The surface we are looking at is a largely hydrophobic patch on a FAS1 domain-containing protein from Vigna, formed by a helical stretch, neighbouring strands and their loops. A 67-residue minibinder covers it with two helices. Every structure and every change in binding here is computed, with nothing measured in the lab.

Here is the target: MVDPTSSTPSPPTQQINNNFDGLIGATYFGALISILSSDNGTVPPFSATIFLPRDPALDRPVPDPLLLPYHVVPQRLSFSDLLLLSRRARLPTLLTGKTISVTDNSPANFSIDHIPLIHPDLLSTPYLAVHGIQSFLNYSSDSG

And here is the starting binder, our first working design: SDEFLEALELLAQILKEEFIKEMEEMFEQIDENDEEALKFIESEMEEFDKFEEKFEKIMERMKKANQ

This is the structural model for those sequences.
């Protein structure tokens, strides 16, 4: 029997489950690499906002060259800028003809395409704003 | 643009530094006999090394395409 560990609960297992959303590096580094490595020729804009999805560590996505352009808005929008958008505002993306929609604009529950923004302002430079979102955005939906 | 790519490199550096710090803190808190937790850390570190190598290649590609 290789697994009698149920009788001896471990703090790291419980800590991982309770604190994983607070682990910035573990949550986003793999996702950054996955979304960038699946890209096929997206041209870097002058300024942008990236909505970086939480790392799906157990369920790596199939490579999809359209993921990066759909997660990038060619305008720098900090979290304070995002909060000025009206509910149902639509943002252009680098994926031609596809937009993302502000579905909740409250500070505590901000969401785009119904995906919660869970780590605002991961990075804020004059040229790039990056926000962590709960999961990948789905460009195949009729809304957007 | 060069500024966008520099910002991406900064983002990756911040995430790498946070990842290492998080794994070190986790390792310091676990029981050395907790094989499942140790395997989790080892797996994350192995994937981290693979992703770091990929990031360097991705940035080289994007820098050439940007010029």

We begin with L8E, and the interface is predicted to become much weaker. Binder L8, in the first helix, only grazes the target's L36, I50 and L128, and with glutamate the binder has no reliable placement. A charge among those greasy side chains probably costs more than such light contact would suggest. We keep leucine.

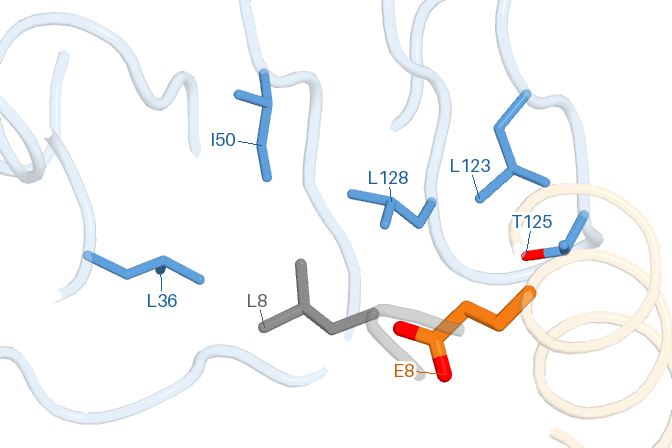
L8E on the earlier pose near target L36, I50 and L128, with the old side chain gray, the new one orange and target residues blue. Throughout, dashed lines are the polar contacts of just the one model drawn; the text goes by what most predictions agree on, which may be fewer bonds.

With E3Q in place, predicted binding is about the same as for the working design. Either side chain rests against the target's Y127, so the charge appears to matter little. E3 stays.

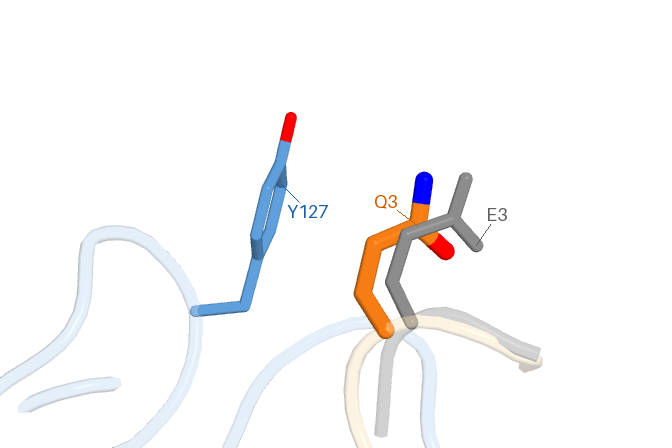
E3Q beside target Y127.

Round three combines L8I, K16L and I58E, which should come out far behind the working design. Binder K16 had lain against target F29, and I58, in the second helix, against L36 and S37. Now no convincing pose emerges. A charge facing L36 is a plausible culprit, but these edits cannot be separated, and we keep none.

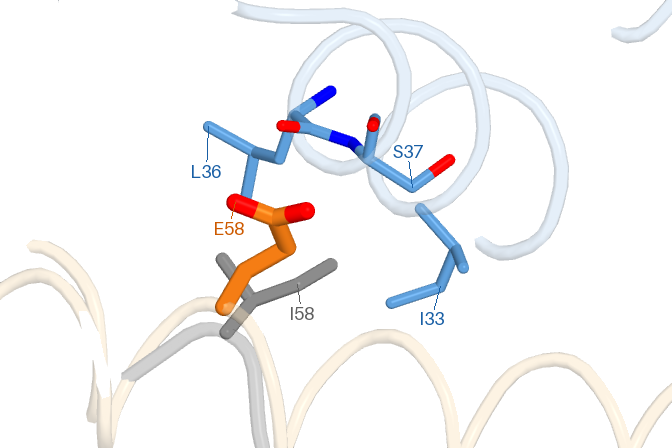
I58E on the earlier pose, near target I33, L36 and S37.

Under F4Q, E52M and R61L, the modelled interface becomes much weaker. Binder F4 had nestled among the target's P44, P45, A48, I50 and L128, while E52 and R61 made little or no contact. The variant's position is uncertain. I suspect polar glutamine suits that hydrophobic hollow poorly, though it is not tested alone.

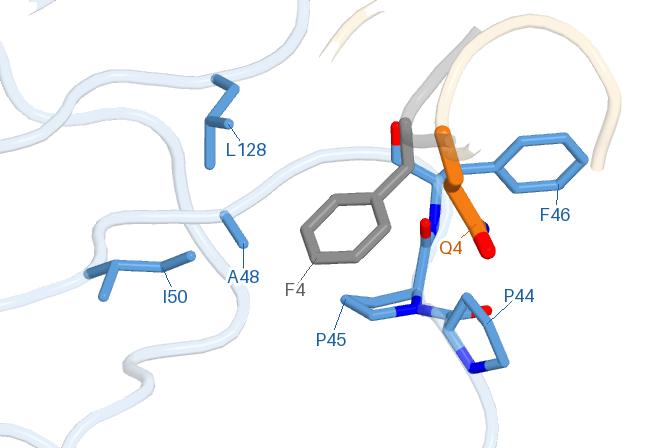
F4Q on the earlier pose, near target P44, P45, A48, I50 and L128.

With A7D, predicted binding is stronger. Alanine touched the target's L128; aspartate keeps that contact and also reaches T125, forming a hydrogen bond. A short acceptor beside a threonine hydroxyl is a sensible match, and likely explains the gain. Binder N66 also settles against target P44. A7D enters the working design.

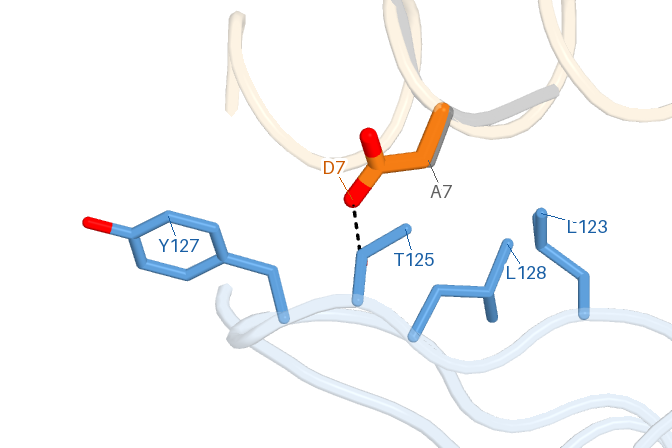
A7D beside target T125 and L128.

Next is S1Y, which is expected to fall far behind. In the working design, binder S1 hydrogen-bonds to the target's backbone along P44, P45 and F46. Tyrosine loses those bonds and merely brushes F46, while binder L5 leaves target P44. The ring seems too bulky to tuck against this loop, so serine stays.

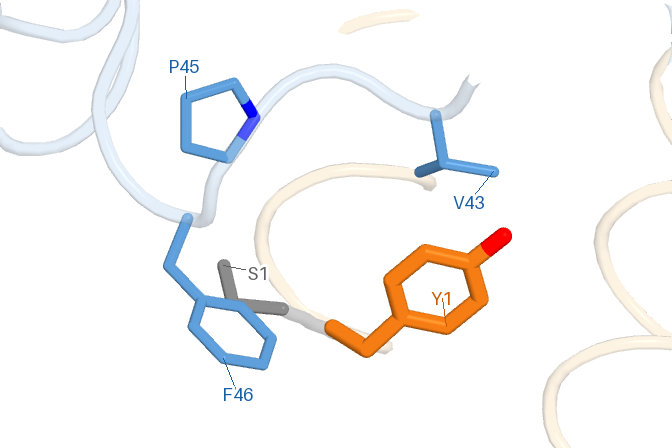
S1Y near target V43, P45 and F46.

Under L8F, F19S and F51W, the predicted interface weakens. The binder's F8 reaches beyond target L36 to L32 and I50, and S19 swaps a ring lying over G25 and A26 for bonds to their backbone. But W51 keeps F29 and I33 while losing G30 and R60, and binder S1 loses bonds to the target loop. New contacts do not guarantee a better fit, and we move on without these edits.

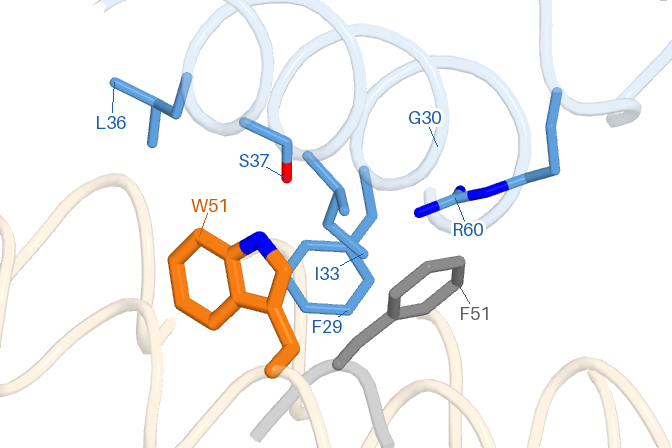
F51W near target F29, G30, I33 and R60.

With E22F, computed binding is weaker. Binder E22 hydrogen-bonds to the target's backbone at I24, G25 and A26, where a helix begins. Exposed amides at a helix's start welcome a carboxylate. Phenylalanine leans on L23 and A26 but cannot make those bonds, which probably explains the loss.

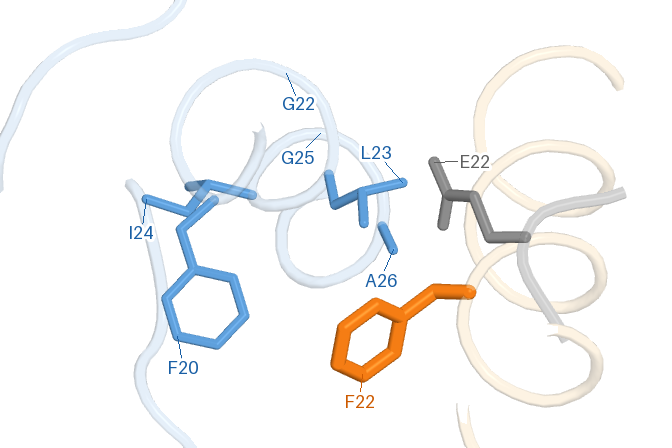
E22F beside target L23, I24, G25 and A26.

The combination F4L, L15Q and F55S should land far behind. It shrinks the binder's side chain in the hollow by target P44, and puts polar groups where L15 met Y28 and F29 and where F55 met I33 and L36. No dependable pose remains, plausibly because so much hydrophobic packing changes at once.

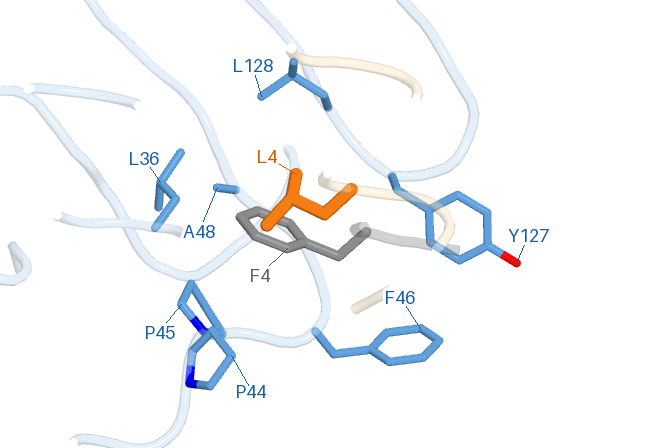
F4L near target P44, P45, A48 and L128.

Under D7H, the modelled interface becomes weaker. Histidine lies against the target's Y127 and L128 but gives up the hydrogen bond to T125. That supports our reading of aspartate, which we keep.

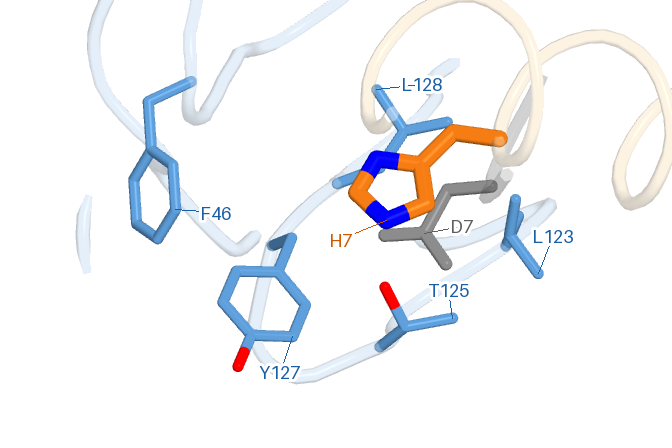
D7H near target T125, Y127 and L128.

With E18M and M23V in place, predicted binding is stronger. Binder E18 hardly reached target G25, whereas methionine spreads across I24, G25, Y28 and L122. Binder V23 only skims target L23. The pose shifts too: the binder's A12, I14 and F19 gain packing, while S1 loses contacts with the target loop. Methionine covering hydrophobic surface is the likelier cause, but the credit belongs to the pair, and both are carried forward.

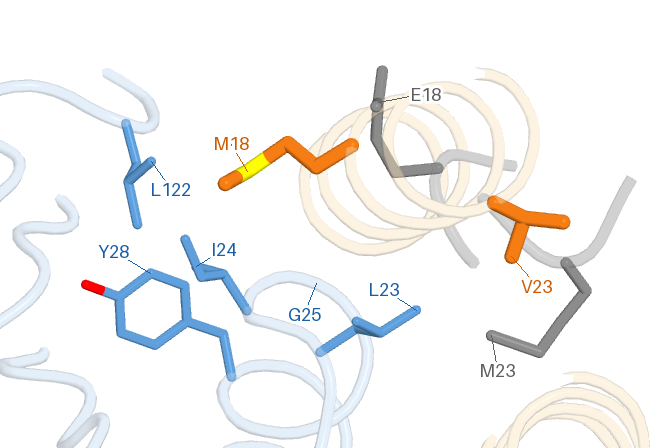
E18M and M23V near target L23, I24, G25, Y28 and L122.

D7P with F40D is expected to trail this new working design. Proline still touches the target's T125 and L128, but loses the hydrogen bond and may strain the binder's helix. In the second helix, position 40 moves from target L23 to F20, and binder E44 loses its bond to the L23 backbone. Either edit could be responsible.

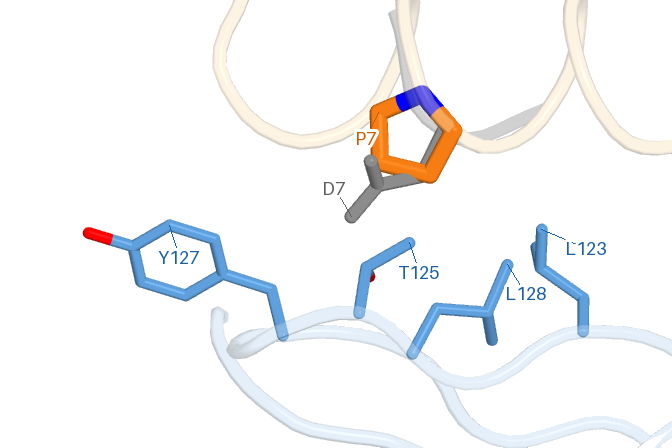
D7P beside target T125 and L128.

Under E22K and F40M, the predicted interface weakens. Lysine lies by the target's D21 and G22, abandoning the bonds to I24 and G25, as we might expect of a positive group that cannot accept them. Binder M40 finds no lasting partner where phenylalanine had target L23. Neither edit is kept.

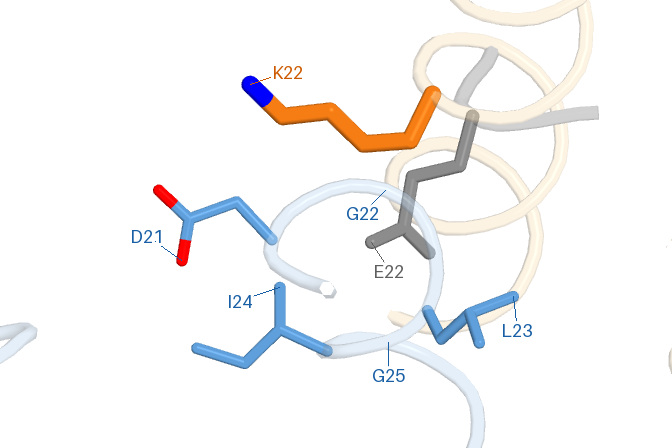
E22K near target D21, G22, I24 and G25.

With L8I, L10Y and I14L, computed binding is weaker. The binder's I8 and L14 make only glancing contact where their predecessors rested on target L36 and L123, respectively, and Y10 meets L123 just as leucine did. Some packing is gained elsewhere, while binder E44 again loses its backbone bond. Shape may matter even among hydrophobic residues, but the contacts single out no cause.

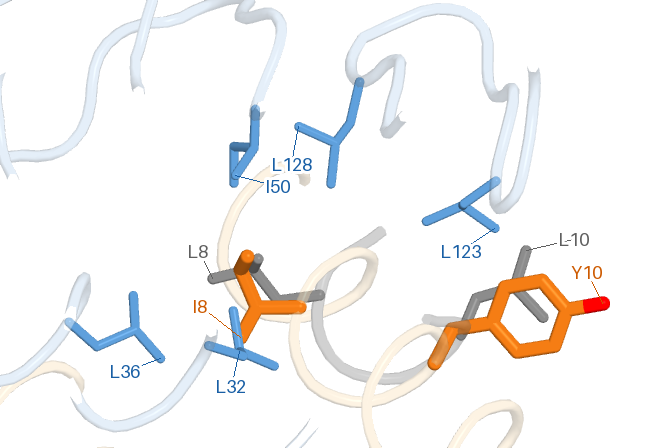
L8I and L10Y near target L32, L36 and L123.

F19L with E22D should come out behind. Leucine keeps the target's L23 but no longer covers G25 and A26. Aspartate still bonds to the I24 backbone but loses G25. Both side chains are smaller than those they replace, so lost reach is a reasonable inference. The working design stands.

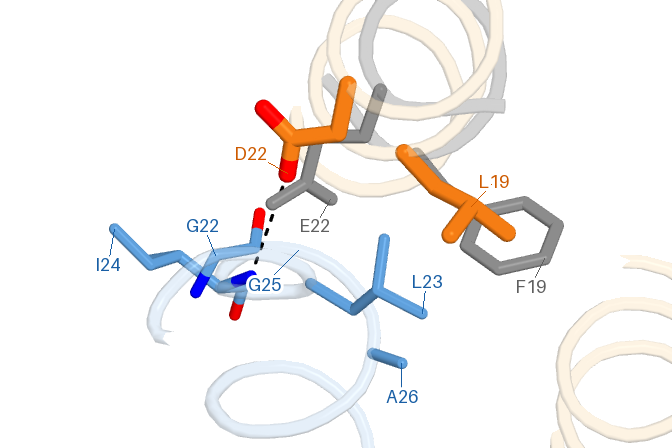
E22D and F19L near target G22, L23, I24, G25 and A26.

Under F4M, I14V and A37M, the modelled interface becomes stronger. In the current pose, binder F4 touched target P44 and A48; flexible methionine instead meets V43, P45, S47, Y127 and L128. Binder V14 loosens its contact with L123, but M37 reaches target F20, which alanine did not, and S1 regains a bond to the P45 backbone. The methionines plausibly help, though neither is isolated. We adopt all three edits.

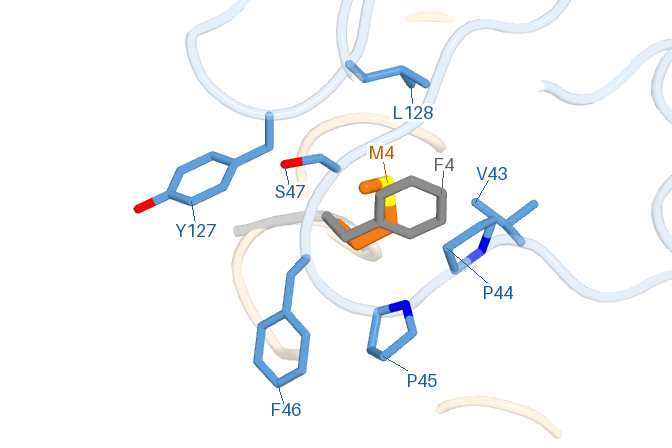
F4M among target V43, P45, S47, Y127 and L128.

With L11E, E25R and M37F, predicted binding is much weaker. Binder L11 had sat among the target's L32, L123 and V130, M37 had touched F20, and E25 had no regular partner. The variant cannot be placed with confidence. Burying a charge at position 11 is the most obvious suspect, although the other edits may contribute.

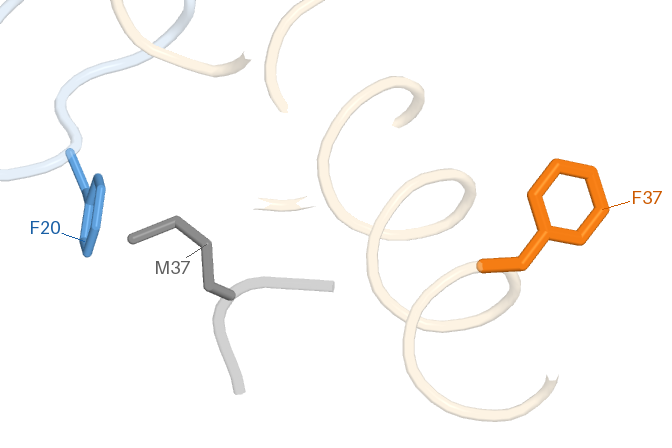
M37F on the earlier pose, beside target F20.

So the best design comes from round sixteen, carrying F4M, A7D, I14V, E18M, M23V and A37M. It is predicted to bind far better than the start, with a confidently modelled interface.

Its sequence is: SDEMLEDLELLAQVLKEMFIKEVEEMFEQIDENDEEMLKFIESEMEEFDKFEEKFEKIMERMKKANQ

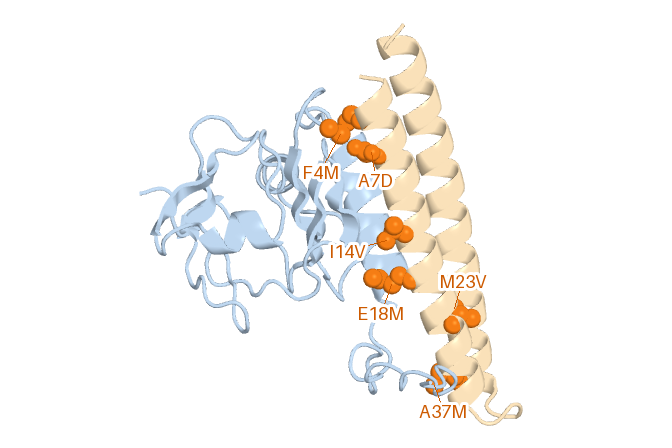
The whole final complex, with the target pale blue, the binder pale orange and the side chains that differ from the start as orange spheres.

What does this target want? The predictions favor a hydrophobic face on the binder's first helix: L8 near target L36, L11 against L32, L123 and V130, L15 against Y28 and F29, and F19 over L23 and A26. On the second helix, F40 covers target L23, while F48, F51, F55 and I58 line the helix bearing F29, I33 and L36. Methionines at binder positions 4, 18 and 37 appear to extend this coverage, though each arrived alongside other edits.

The predictions also favor a few well-placed polar groups: the binder's D7 for target T125, E22 for the backbone at I24 and G25, and a small serine at position 1 beside P45. They argue against a charge at position 8, a bulky ring at position 1, and replacements at 7 or 22 that give up hydrogen bonds. More tentatively, since the evidence comes from combined edits, they advise against polar or charged side chains at binder positions 4, 11, 15, 55 and 58.